Reading a nanobody interface on a DUF6285 protein

The target is a DUF6285 domain-containing protein from Alphaproteobacteria, and the sequence used here may be just one domain of it. The binding site spans helices and neighboring loops, with a mix of charged and nonpolar side chains.

Target sequence: MRDQPTAANLLDTALKIYRERLLPLLPAEHRYEALMVANAIAISARQVEAGDAPLEEARRRLAAIYPDDDGSLSDLETRLSSEIRQGAFDQDGPNRDAAFDYLWWRTRAKAAESNPRASQLRG

The binder is a nanobody, starting from this sequence: QVQLQESGGGLVQPGGSLRLSCAASGFTLNSKNMSWVRQAPGEGREWVSYIVKGSPITYYARSVKGRFTIARDNVKNTLYLLMDSLKSDDTAVYYCARVDRQENGQIVYDHWGQGTQVTVSS

Modelled complex:
């Protein structure tokens, strides 16, 4: 897992430079191919960015549980698992609700990663 | 310096509504998780509602779910608690509290407001 810059960030930068600096310099007879290249970069960036969206959603949800911890997702999930086993979330309260919301959301997100059309079809 | 100032409390009949405000200064409200916490006479403090920094994610105590709404206005740097269908059991001093950290399943607060009294009586 890359922290930064992500592949999506790199593709966005490449698209910006291509469109702003390189595209105007290309001969008119190649304009169709030049636009196809820009489209391919843009499509690739969106596809890569969608792959990072579950990670960003996970970080937002973990901030409900651990407002003070900027650790990696792996470290935070390990901490959550350990604290659940120790009974830290057994009492009613915002942390218990946030912890179970995270686990429930995580389960659905993993199912969607395995079968992306299932989440779309079920609405 | 961080300050939280609650207002909007008062006397209301059962079934009535109130809106509490918490004006925050010294920090950006949206940068911290925030809670409403209440204390009824002769009792300890009871968590009421929770809103997560930078997001619309909210949580409510079972006793107020469906009746209370926590909201944040980033332009005014003010936290709200919209209370509907009030009951006598809701009588308490209501505090706005800023979350510092989570420690072994418990929320630790670093700043509290002065409180605003809500009284629900027939």
């Amino acid at each position: 897992m890359r922290d930064q810059p992500t592949a999506a960030n790199l593709l966005d930068t490449a698209l910006k430079i291509y469109r702003e600096r390189l595209l105007p310099l290309l001969p008119a007879e190649h304009r169709y191919e030049a636009l196809m290249v820009a489209n391919a970069i843009a499509i690739s960036a969106r596809q890569v960015e969608a792959g990072d969206a579950p990670l960003e959603e996970a970080r937002r949800r973990l901030a409900a549980i651990y407002p003070d911890d900027d650790g990696s997702l792996s470290d935070l999930e390990t901490r959550l698992s350990s604290e659940i086993r120790q009974g830290a979330f057994d009492q009613d309260g915002p942390n218990r609700d946030a912890a179970f919301d995270y686990l429930w959301w995580r389960t659905r997100a993993k199912a969607a990663e395995s079968n992306p059309r299932a989440s779309q079809l079920r609405g | 310096q961080v300050q939280l100032q609650e207002s909007g409390g008062g006397l209301v009949q059962p079934g009535g509504s109130l809106r509490l405000s918490c004006a925050a200064s010294g920090f950006t409200l949206n940068s911290k998780n925030m809670s409403w916490v209440r204390q009824a006479p002769g009792e300890g403090r009871e968590w009421v509602s929770y809103i997560v920094k930078g997001s619309p994610i909210t949580y409510y105590a079972r006793s107020v779910k469906g009746r209370f709404t926590i909201a944040r206005d980033n332009v005014k740097n003010t936290l709200y608690l919209l209370m509907d269908s009030l009951k006598s059991d809701d009588t308490a001093v209501y505090y706005c509290a800023r979350v510092d950290r989570q420690e072994n399943g418990q929320i630790v607060y670093d700043h509290w407001g002065q409180g605003t009294q809500v009284t629900v009586s027939s």

All structures and outcomes here come from computation, with a predicted interface rather than an experiment deciding how each mutant ranks.

At the start, the binder's CDR1 and CDR2 loops hydrogen bond to the target backbone at A63, A64 and P67, and CDR2 also reaches the helix carrying target D101. CDR3 meets target residues including D68, E83 and N95, while the binder's framework residue W47 rests on target G93 and P94.

The first mutant makes two CDR2 edits, V52W and Y59K, and is predicted to weaken binding greatly. Binder V52 sits against target A63 and A64, while binder Y59 lies along target D97, A98 and D101 and hydrogen bonds to D101. The mutant cannot be placed reliably. Tryptophan may be too large for the valine's spot, and lysine, though suited to acidic neighbors, lacks tyrosine's flat packing surface.

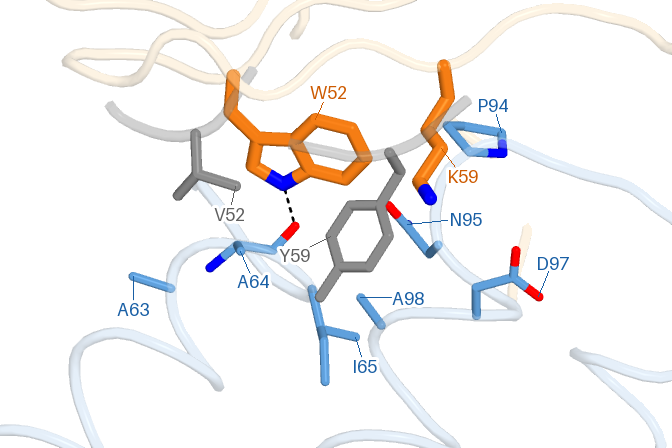
Binder edits V52W and Y59K, with old side chains in gray, new ones in orange, and target residues including A63, A64, D97 and A98 in blue. These views use one predicted model apiece and draw its polar contacts as dashes; only those that persist from model to model count as bonds in the text.

Pairing N33R in CDR1 with I57T in CDR2 gives a far poorer predicted binder than the start. Before the edits, binder N33 hydrogen bonds to the backbone of target A63, and binder I57 leans on target R61. No dependable complex emerges afterward. A long arginine may be unable to reproduce asparagine's close approach, and threonine offers less nonpolar surface than isoleucine.

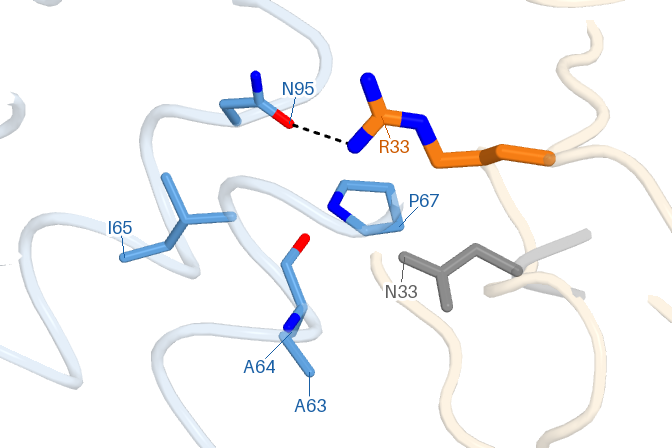
Binder edit N33R with target A63, A64 and P67.

With I57E and the CDR3 edit Q102L, affinity is expected to fall sharply. Binder Q102 normally touches target I65 and Y66, hydrogen bonds to E83 and uses its backbone to bond to R79. Leucine has no polar group to offer E83, and glutamate puts a charge where isoleucine provides packing. Either could matter, but the mutant's position is too uncertain to tell.

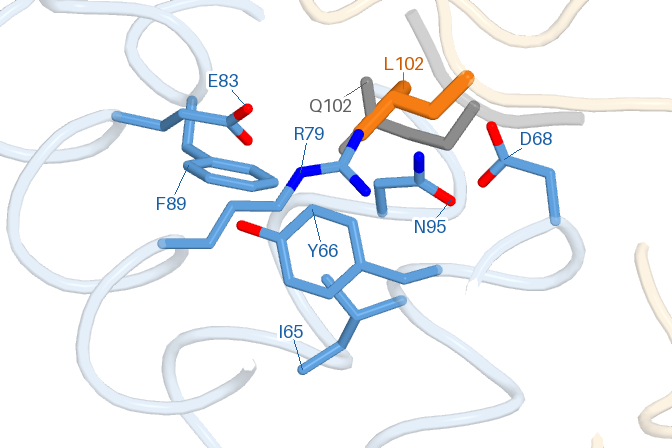
Binder edit Q102L with target I65, Y66, R79 and E83.

The mutant carrying N33M and Q102V scores far below the start. Both edits replace a hydrogen-bonding amide with a nonpolar side chain, and no convincing pose results. Losing the bonds to target A63 and E83 is a plausible cause.

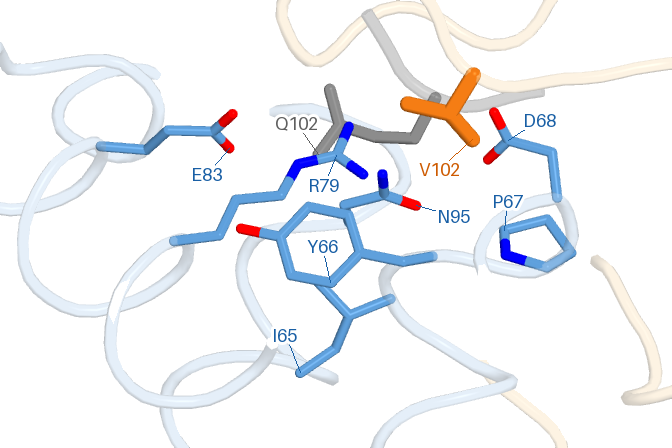
Binder edit Q102V among target I65, Y66, R79 and E83.

Next come I57D and, in CDR3, G105Q, which together are predicted to weaken binding. Binder G105 only grazes target A88, F89 and N95, and where the new side chains settle is unresolved. As with glutamate, an acid at binder position 57 brings no evident reward from target R61, perhaps because that contact depends more on packing than on charge.

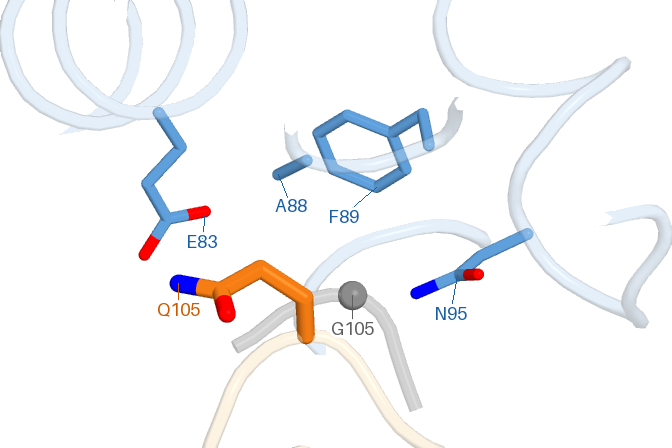
Binder edit G105Q with target E83, A88, F89 and N95.

Two CDR3 edits, R101G and I107P, are together expected to enhance affinity. Binder R101 rests against target D68, whereas glycine only brushes P67 and D68. Proline keeps isoleucine's contact with target N95 and adds P94, and its ring may also steady the loop. Elsewhere, binder N33 gains a bond to the backbone of target A64 and binder K53 settles against target P67, although binder D100 comes near the like-charged target D68. Neither edit is tested alone, and both carry forward in the best design so far.

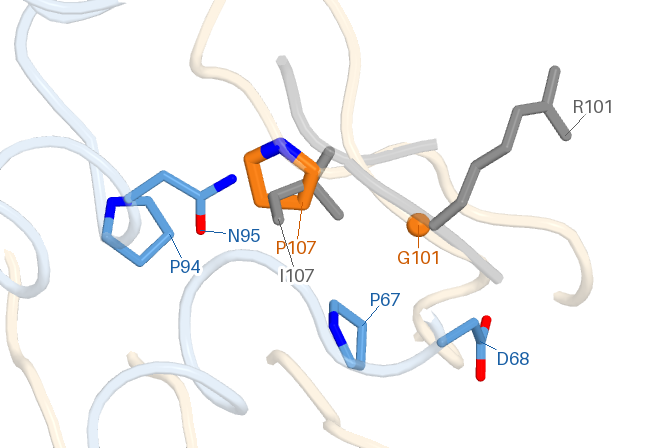
Binder edits R101G and I107P with target P67, D68, P94 and N95.

On that background, N33E with the CDR2 edit Y50D is predicted to weaken binding severely. Binder N33 bonds to the backbone of target A63 and A64, while binder Y50 bonds to the A64 backbone and lies against A64 and P94. The mutant has no trustworthy pose. Carboxylates cannot donate hydrogen bonds to backbone carbonyls and are costly to bury, which may explain the drop.

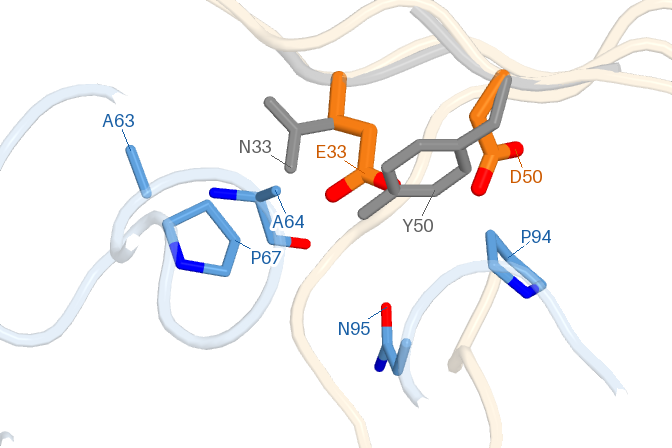
Binder edits N33E and Y50D laid onto the earlier design's pose, with target A63, A64, P67 and P94.

Combining Y59K and Q102D makes a much poorer predicted binder. The edits remove the tyrosine ring from target D97, A98 and D101 and swap the partner of target E83 for an acid. Lost packing and charge repulsion are reasonable suspects, though there is no reliable structure to check them against.

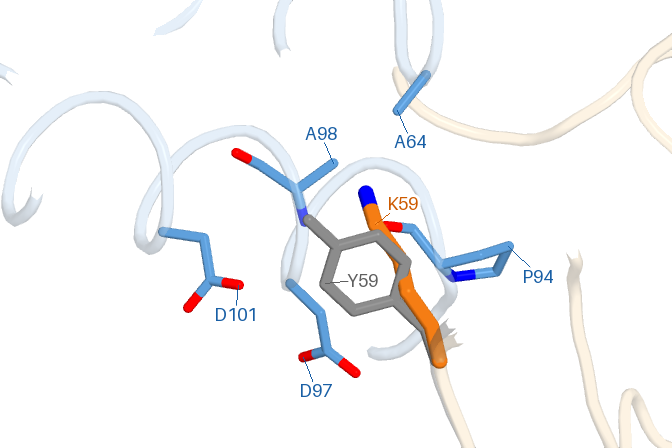
Binder edit Y59K laid onto the earlier design's pose, with target D97, A98 and D101.

T28I in CDR1, together with I57L, leaves predicted binding about the same. Binder position 28 has no lasting target contact in either form. Leucine at 57 keeps target R61 but loses R60, so a similar nonpolar side chain seems acceptable. Binder Y50 gains a bond to target N95 as binder Q102 leaves target Y66. These edits are not kept.

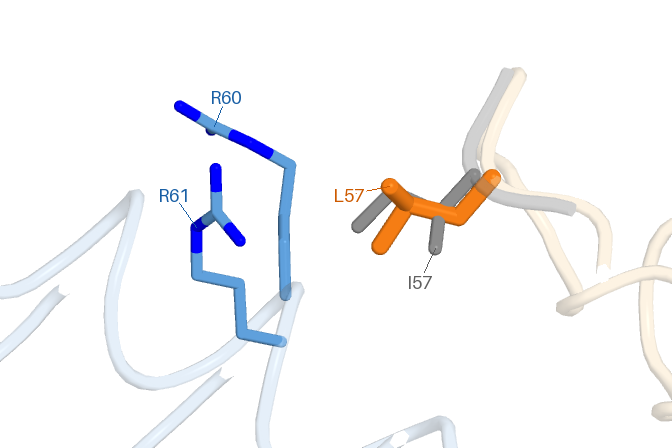
Binder edit I57L with target R60 and R61.

The CDR3 pair N104F and P107T is expected to reduce affinity. Phenylalanine covers target Q86, G87 and A88, where asparagine only skims A88. Threonine trades proline's packing against target P94 and N95 for a hydrogen bond to N95, which the backbone of binder G105 also bonds to. Meanwhile, binder N33 loses its bond to target A64. The new contacts may not repay the loss of proline's fit and rigidity.

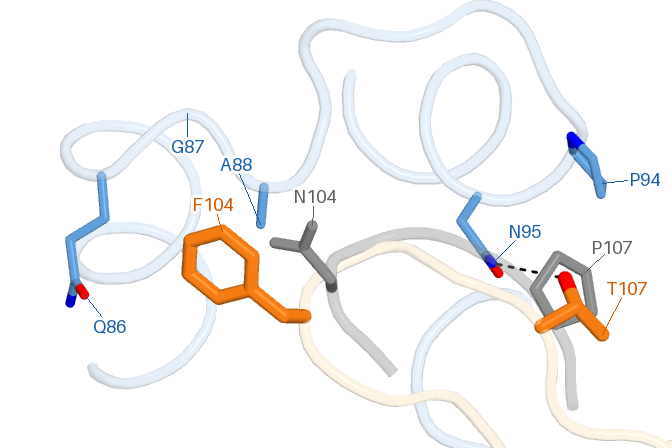
Binder edits N104F and P107T with target Q86, G87, A88, P94 and N95.

A mutant with G101H and G105Y scores far below the best design so far. The two CDR3 glycines make only glancing contacts, the first with target P67 and D68 and the second with target A88, F89, N95 and R96. With rings in their place, the binder finds no clear docking position. The loop may need the room or flexibility that glycine allows at one or both sites.

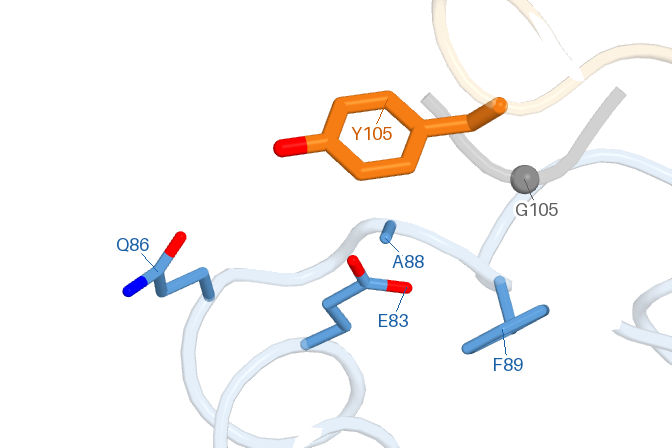
Binder edit G105Y with target E83, Q86, A88 and F89.

Introducing Y50R and S55R into CDR2 is expected to reduce affinity greatly. Binder Y50 fits against target A64 and P94, while binder S55 lightly touches target R60. The new arrangement is uncertain, but one arginine would presumably bring charge onto a nonpolar patch and the other would face a like charge.

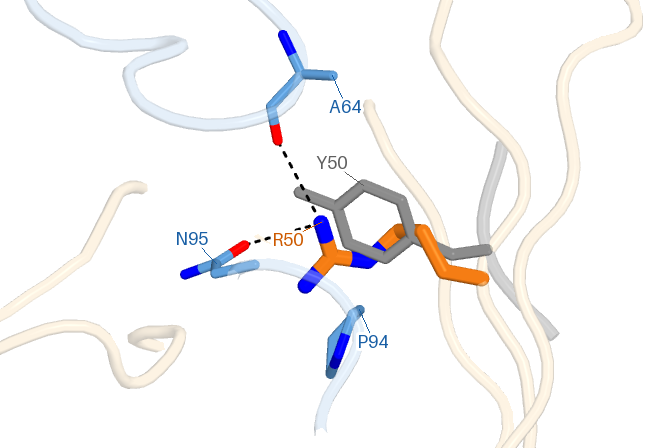
Binder edit Y50R with target A64, P94 and N95.

N33L plus Q102F yields a far poorer predicted binder. Neither new side chain can replace the amides' hydrogen bonds to target A63, A64 and E83, and the complex is not modelled with any confidence. The result echoes the earlier nonpolar pair at these binder positions, again without separating the two edits.

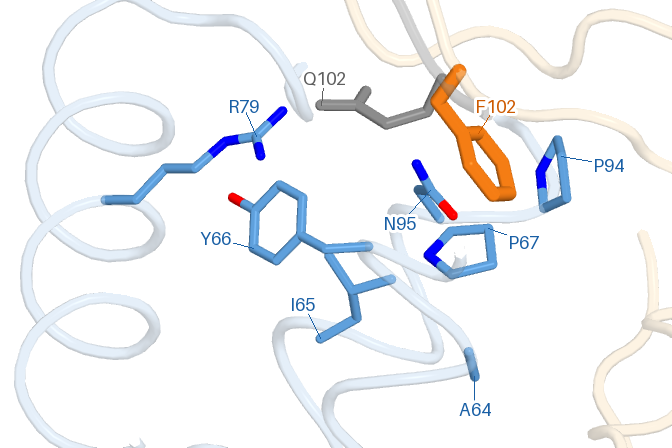
Binder edit Q102F with target I65, Y66, R79 and N95.

The CDR2 edits G54Y and P56D are predicted to strengthen binding. Neither original residue holds a target contact. Afterward, tyrosine just reaches target R60, aspartate stays clear, and binder N33 loses its bond to target A64. The contacts do not explain the gain, though replacing a glycine and a proline could alter the loop's shape. Both edits join the best design so far.

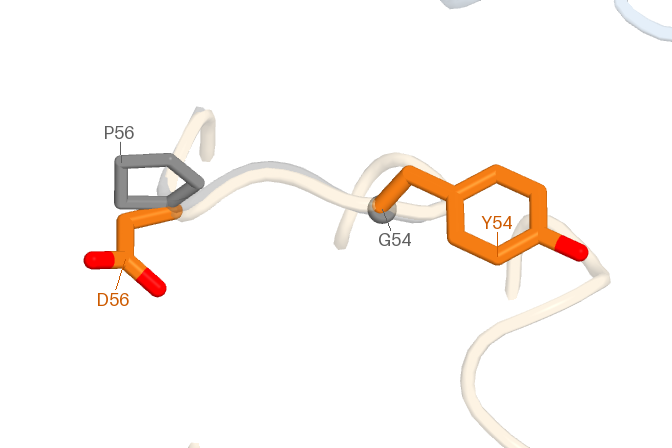
Binder edits G54Y and P56D, with no target residue close enough to draw.

Adding Y50F and G105L is predicted to weaken binding by a wide margin. Phenylalanine still lies against target A64 and P94 but lacks the hydroxyl that bonds to the A64 backbone. Leucine presses on target E83, I84 and A88, replacing glycine's faint contacts. Binder N33 regains its bond to target A64 but leaves P67, and binder K53 gains contact with target A63 and a salt bridge to D68. The missing hydroxyl, a crowded CDR3 or both may outweigh those additions.

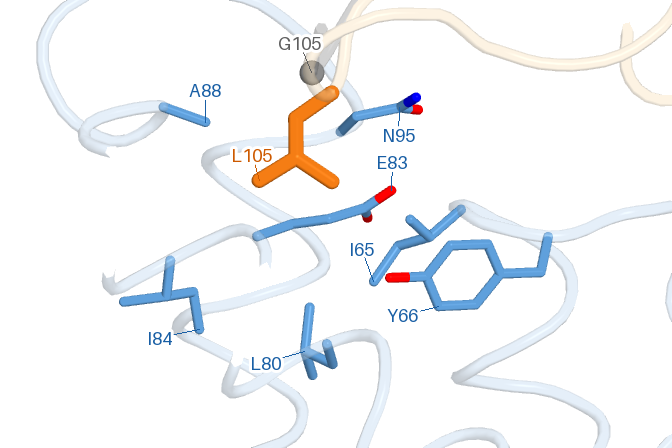
Binder edit G105L with target E83, I84 and A88.

With D56S in CDR2 and E103A in CDR3, expected affinity is essentially unchanged. Neither binder position engages the target steadily before or after, which suggests that these two negative charges are dispensable. The best design so far stays as it is.

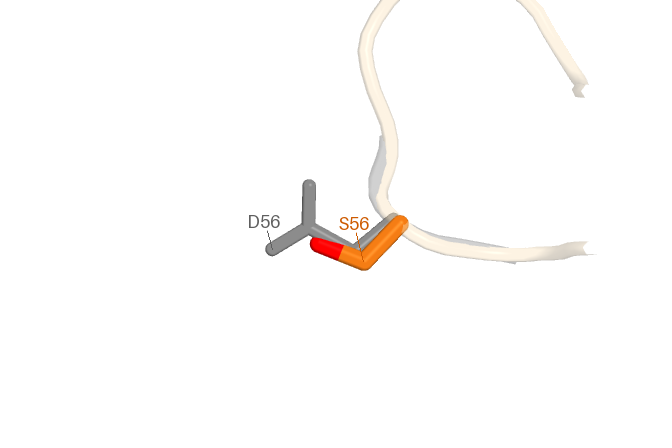
Binder edit D56S, with no target residue near enough to show.

K32R in CDR1 and G101R in CDR3 produce a better predicted binder. Binder position 32 gives up a faint contact with target D68, while the restored R101 lies against that aspartate, a sensible match of charges. Binder Y50 gains a bond to target N95, binder Y59 reaches target P94, binder K53 shifts its packing from target P67 to A63, and binder Q102 leaves target Y66. Both edits are kept. The result hints that the earlier gain from R101G and I107P does not depend on the glycine.

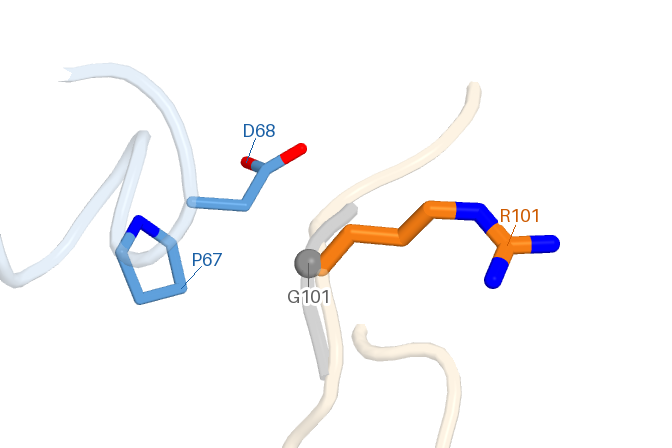
Binder edit G101R with target P67 and D68.

The mutant with V52I in CDR2 and V99L in CDR3 scores far below the best design so far. Binder V52 sits against target A63 and A64, and binder V99 is only just in reach of target P67. Each edit adds a single carbon, yet the binder can no longer be placed reliably, suggesting that at least one site has little spare room.

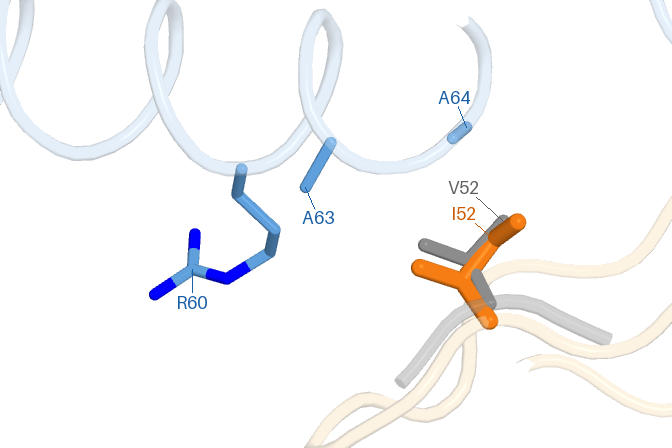
Binder edit V52I with target R60, A63 and A64.

The best design overall differs from the start by K32R, G54Y, P56D and I107P. It is a far better predicted binder than the start, and its interface is modelled with moderate confidence.

Its sequence is: QVQLQESGGGLVQPGGSLRLSCAASGFTLNSRNMSWVRQAPGEGREWVSYIVKYSDITYYARSVKGRFTIARDNVKNTLYLLMDSLKSDDTAVYYCARVDRQENGQPVYDHWGQGTQVTVSS

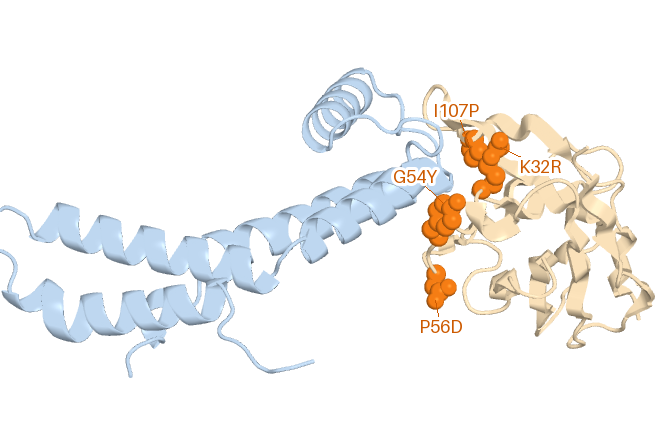
The whole final complex, with the target in pale blue, the binder in pale orange and side chains that differ from the start as orange spheres.

Because the edits come in pairs, lessons about single positions are inferences. The predictions favor a binder that hydrogen bonds to the target backbone at A63, A64 and P67, using a short amide at binder position 33, a tyrosine with its hydroxyl at 50 and the lysine at 53. They also favor a compact valine at binder 52 against the target's two alanines, isoleucine or leucine at binder 57 against target R61, tyrosine at binder 59 along target D97, A98 and D101, and glutamine at binder 102 for target E83. Proline at binder 107 joins binder W47 around target P94, and arginine at binder 101 suits target D68.

The predictions disfavor charged or nonpolar replacements for binder N33 and Q102, charged replacements for Y50 and Y59, acids at 57, and extra bulk at 52, 99 or 105. They leave more freedom at binder positions 28, 32, 54, 56 and 103, which make little or no contact with the target.